# Mutations in an antibody Fv modelled against human MPRIP

The binder covered a surface of human myosin phosphatase Rho-interacting protein (MPRIP) made up of a short helical stretch, several strands and the neighbouring loops. Arginines and lysine are prominent on this surface, alongside acidic and nonpolar side chains.

Target sequence: KPIYGGWLLLAPDGTDFDNPVHRSRKWQRRFFILYEHGLLRYALDEMPTTLPQGTINMNQCTDVVDGEGRTGQKFSLCILTPEKEHFIRAETKEIVSGWLEMLMVYPR

Starting Fv: VH: EVQLVESGGGLVQPGRSLRLSCAASGFTFSSYAMHWVRQAPGKGLEWVSTISGSGFETYYADSVEGRFTISRDNAKNSLYLQMNSLRAEDTAVYYCAKDYPYDDGYFDSWGQGTLVTVSS VL: DIQMTQSPSSLSASVGDRVTITCRASQSIWSLLAWYQQKPGKAPKLLIYAASTLQSGVPSRFSGSGSGTDFTLTISSLQPEDVATYYCQQYEYWPLTFGQGTKVEIK

Predicted starting complex, target first:
């Protein structure tokens, strides 16, 4: 059951913010859906039939932290999992704050 | 069907201003990033500016940053380019372009363009 | 900025010929490359995106390949209506950048 959703910008897979060239990479606009059982999926649009571009298992999430120091972008979050770091960004403080509240319940 | 119609081009002197408009129809305008791309006579394509569907994010080519302002009015399905401090090198056909449905940065629909000539 | 260099700048070929245009990026753009066709006095038209995916309505004689820095547009059998200038464009990095164009003519 979906419990939260909205458009966010996602840094492309393999982005290394310590590499200056990567700081100019275009972030990808994706529609994120958080499901009740902790699956965070993202897709190219909001349609339920759209094949997801990827998923993040929030049940394996170790931390959700402010992303500005790593990304150089306001309103960004870093979602840490054992497999990789995910970087997301919102257009406004209100949007990112709402996502932080929903995602902060998962870190162990 | 997607339609994009540019207007506002003309002959202007260096240092002056001009405002371009693009009327959009055939798609949900507010859901897509929009772009301006220009082409000097006999030359190649040059990206000028991008604005997100909501209008909150804007990007500019270095050659125009600080002089041009992209904006949109989603209620009127219209895209704008305010061009200040115009220079001879700004002479070009200016195209309005729609991003692909996922705002990926390539252009699946283009207008026919409006010519801006900057000459003394 | 990512510089996109097309080769050749122009070419002439006969109807039915296989035509190949290359595009080289100054840094890896992964597969985020589009190709456009522009006929004189007209706006560009999208042919290919994601390096190899054919846009709807584009004839199957057009194909794209490559990843990283080296990309190719191929017209398997040149037709008279393919006389145009072709541009590649990367969309991995800001600013978005185009190649300088390749003009294709019929002998």
């Amino acid at each position: 059951k979906p419990i939260y959703g909205g458009w966010l910008l996602l840094a492309p897979d393999g982005t290394d913010f310590d590499n200056p060239v990567h700081r100019s990479r275009k972030w990808q606009r994706r529609f994120f859906i958080l499901y009740e059982h902790g699956l965070l999926r993202y897709a190219l649009d909001e349609m339920p039939t759209t094949l997801p571009q990827g998923t993040i298992n929030m049940n394996q999430c170790t931390d959700v932290v402010d992303g500005e120091g790593r990304t150089g972008q306001k309103f960004s979050l870093c979602i840490l999992t054992p497999e990789k770091e995910h970087f997301i960004r919102a257009e406004t403080k209100e949007i990112v704050s709402g996502w932080l509240e929903m995602l902060m319940v998962y870190p162990r | 069907e997607v339609q994009l119609v540019e207007s506002g081009g003309g002959l202007v002197q260096p240092g002056r201003s001009l405002r371009l408009s693009c009327a959009a129809s055939g798609f949900t305008f507010s859901s897509y990033a929009m772009h301006w791309v220009r082409q000097a006579p006999g030359k190649g394509l040059e990206w000028v500016s991008t604005i997100s569907g909501s209008g909150f994010e804007t990007y500019y080519a270095d050659s125009v940053e600080g002089r041009f302002t992209i904006s949109r009015d989603n209620a009127k399905n219209s895209l704008y380019l305010q061009m200040n401090s115009l220079r001879a090198e700004d002479t070009a056909v200016y195209y309005c372009a729609k991003d692909y449905p996922y705002d990926d940065g390539y252009f699946d629909s283009w207008g026919q363009g409006t010519l801006v000539t900057v000459s003394s | 900025d990512i510089q996109m260099t097309q080769s050749p700048s122009s070419l002439s070929a006969s109807v039915g010929d296989r035509v190949t245009i290359t595009c080289r990026a100054s840094q890896s753009i992964w597969s985020l490359l589009a190709w456009y066709q522009q006929k004189p006095g007209k706006a560009p038209k999208l042919l290919i995106y994601a390096a190899s995916t054919l846009q709807s309505g584009v004839p199957s004689r057009f194909s794209g390949s490559g990843s990283g820095t080296d990309f190719t547009l191929t017209i398997s059998s040149l037709q008279p209506e393919d006389v145009a200038t072709y541009y590649c464009q990367q969309y991995e990095y800001w600013p978005l950048t185009f190649g300088q164009g390749t003009k294709v003519e019929i002998k």

Binder residues carry the prefix VH or VL, and numbering is sequential along each chain rather than by an antibody scheme. Each variant was made from, and compared with, the best design at that point, called the current lead. All structures and outcomes were computed from models of the interface, and none was measured.

## 1. VH F56W + VL E92Q

VH F56W + VL E92Q was predicted to be severely damaging, so the starting design remained the current lead. VH F56, in CDR-H2, had rested against target E91 and T92. VL E92, in CDR-L3, had formed a salt bridge with target R25 and a main-chain hydrogen bond with target K26. With a larger ring at one site and no charge at the other, the model could not place the Fv reliably. This variant did not separate the effects of the two mutations.

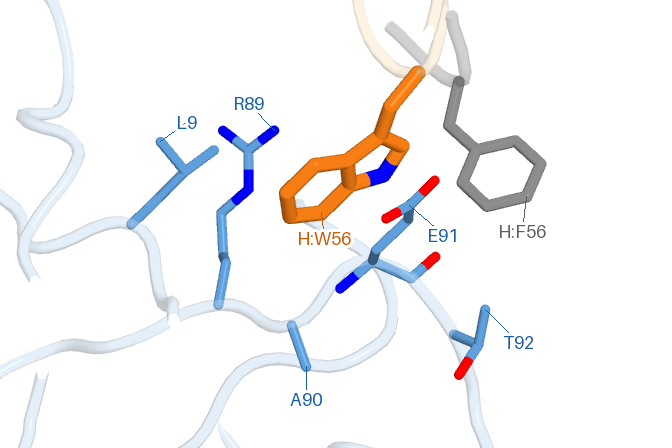
VH F56W is shown near target L9, R89, E91 and T92, with the old side chain in gray, the new one in orange and target residues in blue. The close-ups each come from a single predicted structure, whose polar contacts are dashed; the text counts only contacts that most of the models share.

## 2. VL Y93N

VL Y93N gave a large predicted loss and was dropped. The CDR-L3 tyrosine had lain against target V21, S24 and R25, where the helical stretch meets a loop. With asparagine, the binding arrangement became uncertain. A small amide probably could not replace the broad surface of the ring.

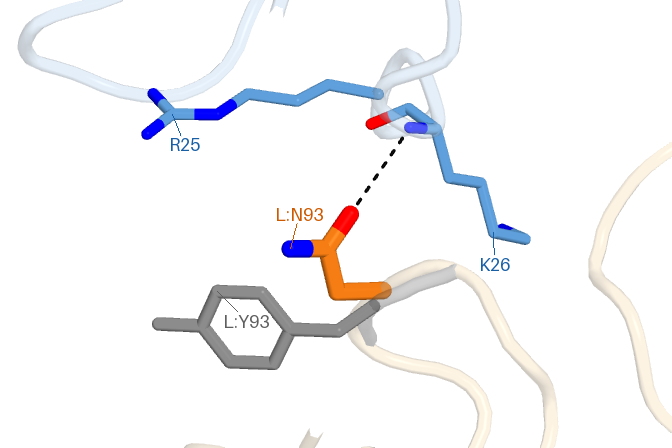
VL Y93N is shown with target R25 and K26, with the earlier binder superimposed on the new pose.

## 3. VH D104R

VH D104R was predicted to be tolerated, with no clear gain, and was not kept. The CDR-H3 aspartate had only grazed target K26 and R30. Arginine hydrogen-bonded through its backbone to target K26 and reached target L44, packing against it and bonding to its backbone. It also put a positive charge near target R30.

Elsewhere, VH S52 gained a hydrogen bond to target E91, VH E57 pressed close to that like-charged residue, and VL W30 lost contact with target R25. The favorable and unfavorable changes may have cancelled.

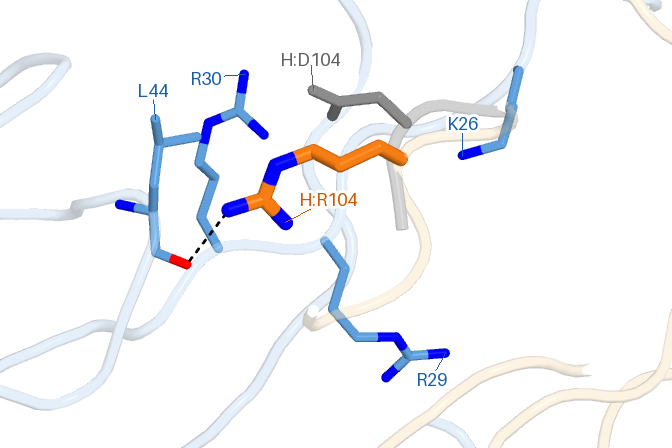
VH D104R is shown with target K26, R29, R30 and L44.

## 4. VH F56L + VH D104E

With VH F56L + VH D104E, the Fv was more likely to bind, by the model, and became the current lead. VH L56 kept the contact with target E91 but gave up T92. VH E104, one methylene longer than aspartate, formed a salt bridge with target R30 and a backbone hydrogen bond to target K26. VH Y102 also met target W7, while VH E57 came near the like charge of target E91.

The longer acid's reach is a plausible source of the gain, although neither mutation was tested alone.

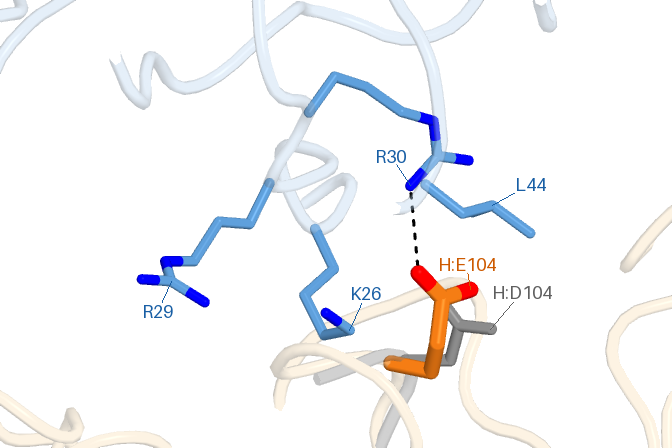
VH D104E is shown with target K26, R29, R30 and L44.

## 5. VL Y93I

VL Y93I left the Fv far less likely to bind, by the model, and was discarded. Where tyrosine had covered target V21, S24 and R25, isoleucine yielded no dependable model of the complex. Hydrophobicity alone was apparently insufficient, perhaps because a short, branched side chain cannot spread across this patch as a flat ring can.

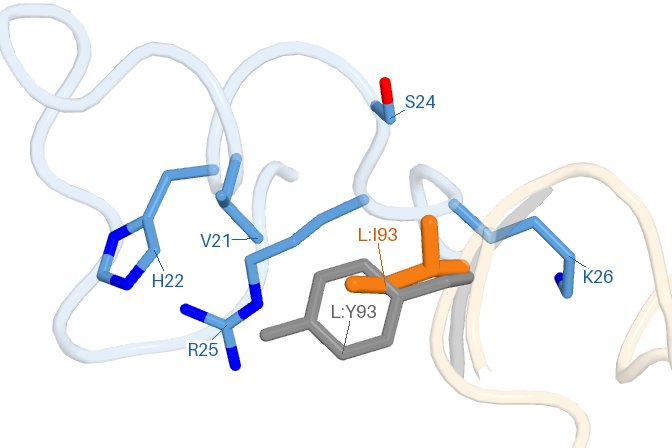
VL Y93I is shown with target V21, H22, S24, R25 and K26.

## 6. VL L32W

VL L32W made little difference to the prediction, and the current lead stood. The CDR-L1 leucine had made no consistent contact with the target. Tryptophan merely brushed target Q28, and VH Y102 lost its contact with target D45. The extra bulk seemed to fit without adding a useful interaction.

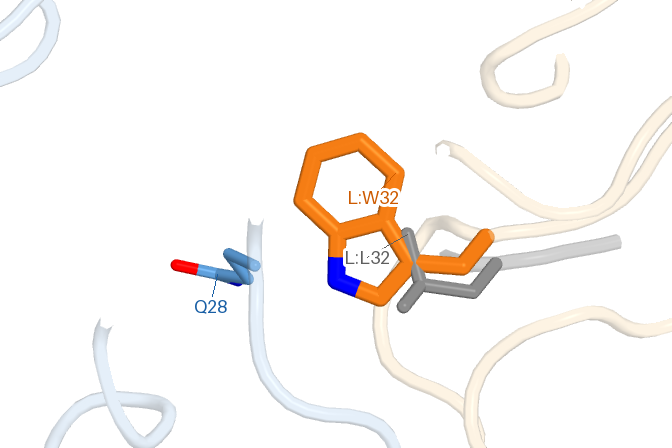
VL L32W is shown beside target Q28.

## 7. VL L32Y

VL L32Y brought a predicted gain and was carried forward. Unlike leucine, which had not steadily engaged the target, tyrosine hydrogen-bonded to target Q28 on a strand. Since tryptophan had been neutral here, the benefit probably came from a well-placed hydroxyl more than from aromatic size.

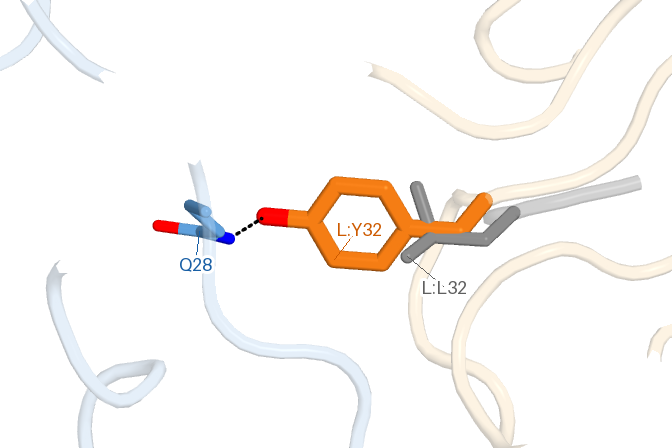
VL L32Y is shown beside target Q28.

## 8. VH P101F

VH P101F was predicted to be highly damaging, and the proline was retained. This CDR-H3 residue had sat against target L44. Phenylalanine touched both target L44 and W7, while VH Y102 picked up target R29 and VL L96 picked up target K26. However, packing disappeared between VH L56 and target E91, VH Y102 and target D45, and VH D103 and target R29.

Proline restricts the backbone and may have held the loop in a shape that suited its neighbours. The new contacts did not make up for its replacement.

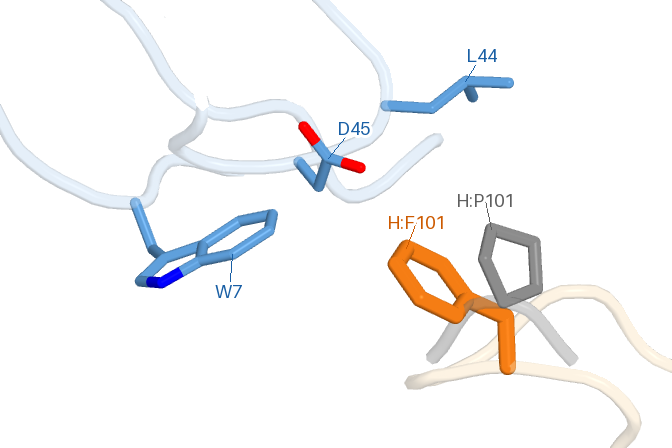
VH P101F is shown with target W7, L44 and D45.

## 9. VL Y93Q

VL Y93Q produced a predicted loss and was set aside. Glutamine still lay against target S24 and R25, but exchanged the ring's packing on target V21 for a hydrogen bond to that residue's backbone. Contacts also appeared between VH Y102 and target L44, VL Q27 and target V21, and VL W30 and target H22. Glutamine's length may have let it do part of the tyrosine's job, but all three replacements pointed to a preference for the ring.

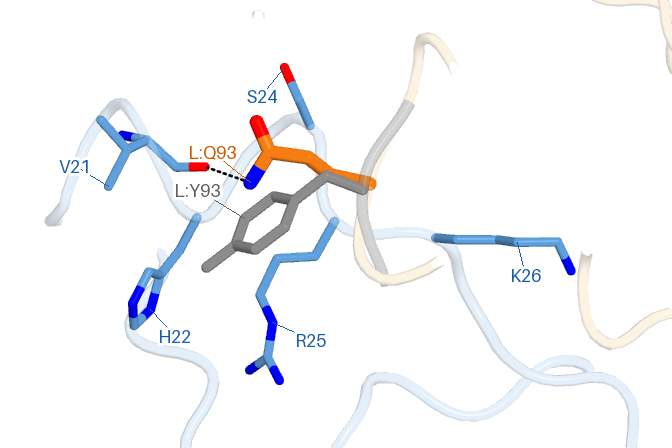
VL Y93Q is shown with target V21, H22, S24, R25 and K26.

## 10. VL E92Q

On its own, VL E92Q was predicted to be tolerated, leaving the current lead unchanged. The salt bridge to target R25 vanished, while the main-chain hydrogen bond with target K26 survived. VL Y93 gained a hydrogen bond to target R25, and VL W30 settled against target P12 and D13, which may have compensated.

This result cast suspicion on VH F56W in variant 1, although the background had since changed and that mutation was never isolated.

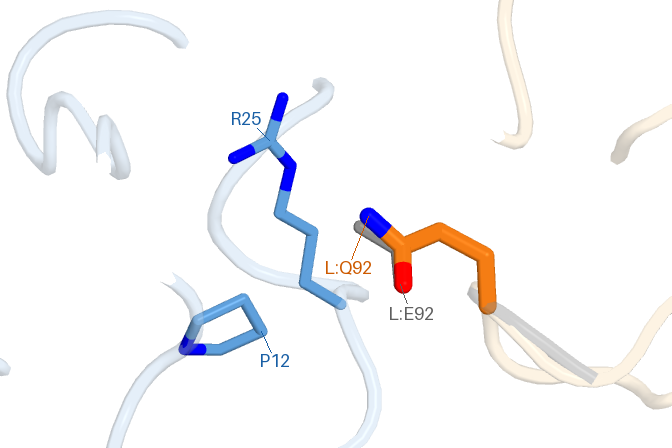
VL E92Q is shown with target P12 and R25.

## 11. VL E92D

VL E92D was predicted to be advantageous and joined the current lead. Aspartate preserved both the salt bridge with target R25 and the main-chain bond with target K26, so its own contacts did not explain the gain. The visible difference was at VL W30 in CDR-L1, which now rested on target loop residues D13 and G14. The shorter acid may have allowed a closer fit there while keeping the charge pair.

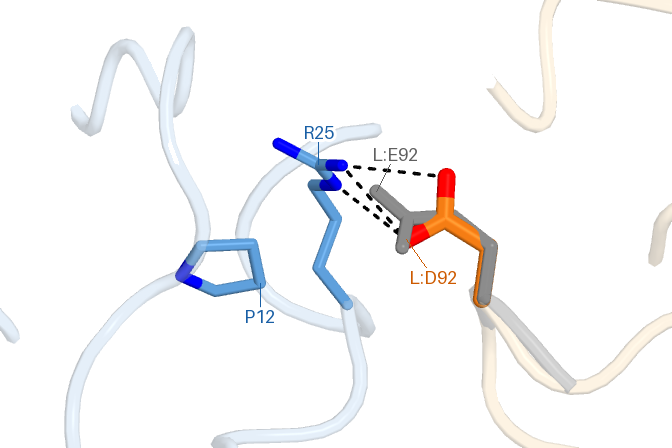
VL E92D is shown with target P12 and R25.

## 12. VL Y91Q + VL W94L

The pair VL Y91Q + VL W94L caused a large predicted loss and was not adopted. In CDR-L3, VL Y91 had made only marginal contact with target K26. VL W94 had leaned on that lysine and shared a main-chain hydrogen bond with target S24. Without the two rings, the model found no convincing placement for the Fv. Lost packing or an altered loop shape could have been responsible, and neither mutation could be singled out.

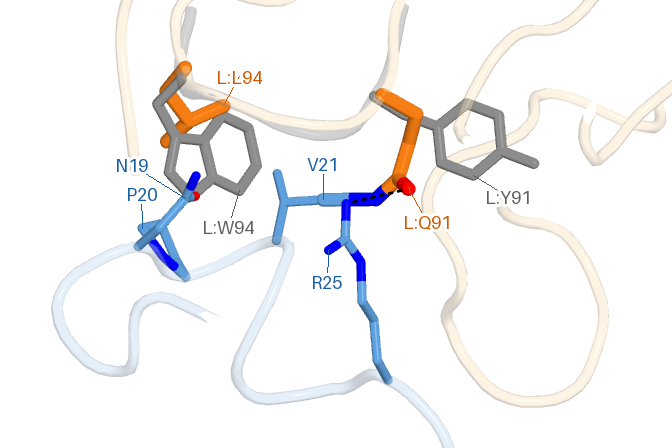
VL Y91Q + VL W94L is shown with target N19, P20, V21 and R25, with the earlier binder superimposed on the new pose.

## 13. VH D103Y

VH D103Y made binding much less likely, by the model, so the aspartate stayed. From CDR-H3 it had formed salt bridges with target K26 and R29, packed against R29 and made a backbone hydrogen bond to K26. Tyrosine instead lay against target L9 and K26 and hydrogen-bonded to target R89.

The surrounding interface also shifted. VH S54 added contacts with target E91 and VH Y59 bonded to target R89, but VH L56 left target E91 and VH P101 left target L44. A bulky neutral ring was apparently a poor exchange for a compact acid between basic residues.

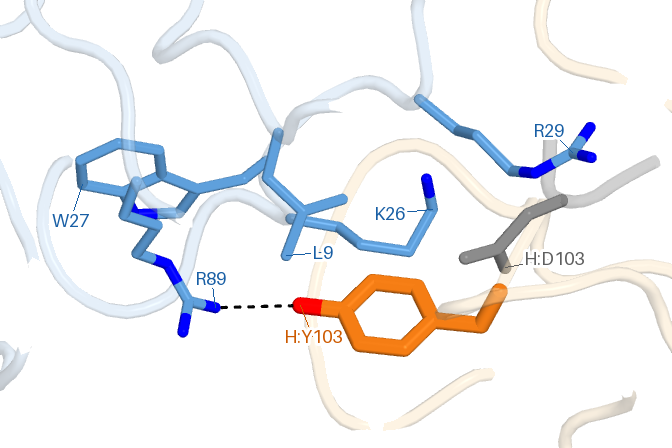
VH D103Y is shown with target L9, K26, W27, R29 and R89.

## 14. VH E104W + VL W94A

For VH E104W + VL W94A, the model predicted a large loss, and the current lead was kept. VH E104 had paired with target R30, whereas tryptophan lay against target K26 and made a backbone hydrogen bond to it. VL W94 had engaged target S24 and K26, whereas alanine held no lasting contact. The whole Fv also sat differently on the target, so the loss could reflect either mutation or both.

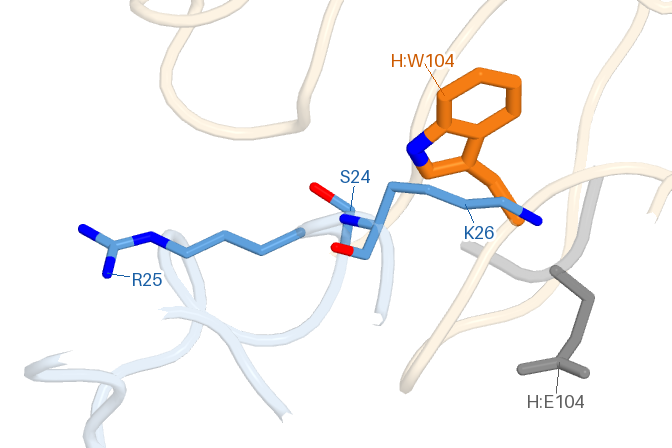
VH E104W is shown with target S24, R25 and K26, with the earlier binder superimposed on the new pose.

## The best design and what the predictions favor

Variant 11 was the best overall, carrying VH F56L + VH D104E + VL L32Y + VL E92D. By the model, it was far more likely to bind than the starting design, and its interface was predicted with confidence.

Final Fv: VH: EVQLVESGGGLVQPGRSLRLSCAASGFTFSSYAMHWVRQAPGKGLEWVSTISGSGLETYYADSVEGRFTISRDNAKNSLYLQMNSLRAEDTAVYYCAKDYPYDEGYFDSWGQGTLVTVSS VL: DIQMTQSPSSLSASVGDRVTITCRASQSIWSYLAWYQQKPGKAPKLLIYAASTLQSGVPSRFSGSGSGTDFTLTISSLQPEDVATYYCQQYDYWPLTFGQGTKVEIK

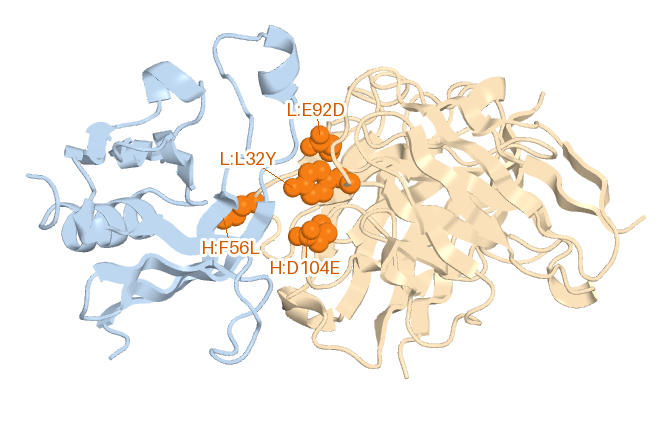
The final complex is shown with the target in pale blue, the binder in pale orange and the side chains that differ from the start as orange spheres.

The predictions favor acids facing the target's basic residues, with attention to length. These are aspartate at VH 103 for target K26 and R29, glutamate at VH 104 for target R30, and aspartate at VL 92 for target R25. Charge alone did not decide the last two positions, since arginine at VH 104 and glutamine at VL 92 were tolerated. In CDR-H2, VH E57 paired with target R89 and VH S54 bonded to target E91, though neither was varied. Leucine at VH 56, also against target E91, was favored only as tested together with VH D104E.

On VL, the predictions favor aromatic side chains: Y93 across target V21, H22, S24 and R25, W94 against target K26, and Y32 offering a hydrogen bond to target Q28. The unvaried VL W30 covered target D13 and G14. The models argue against replacing VL Y93 with a smaller amide or branched side chain, and against putting large rings in place of VH P101 or VH D103. Removing VL W94 or introducing VH F56W also looks risky, although that evidence came only from paired mutations.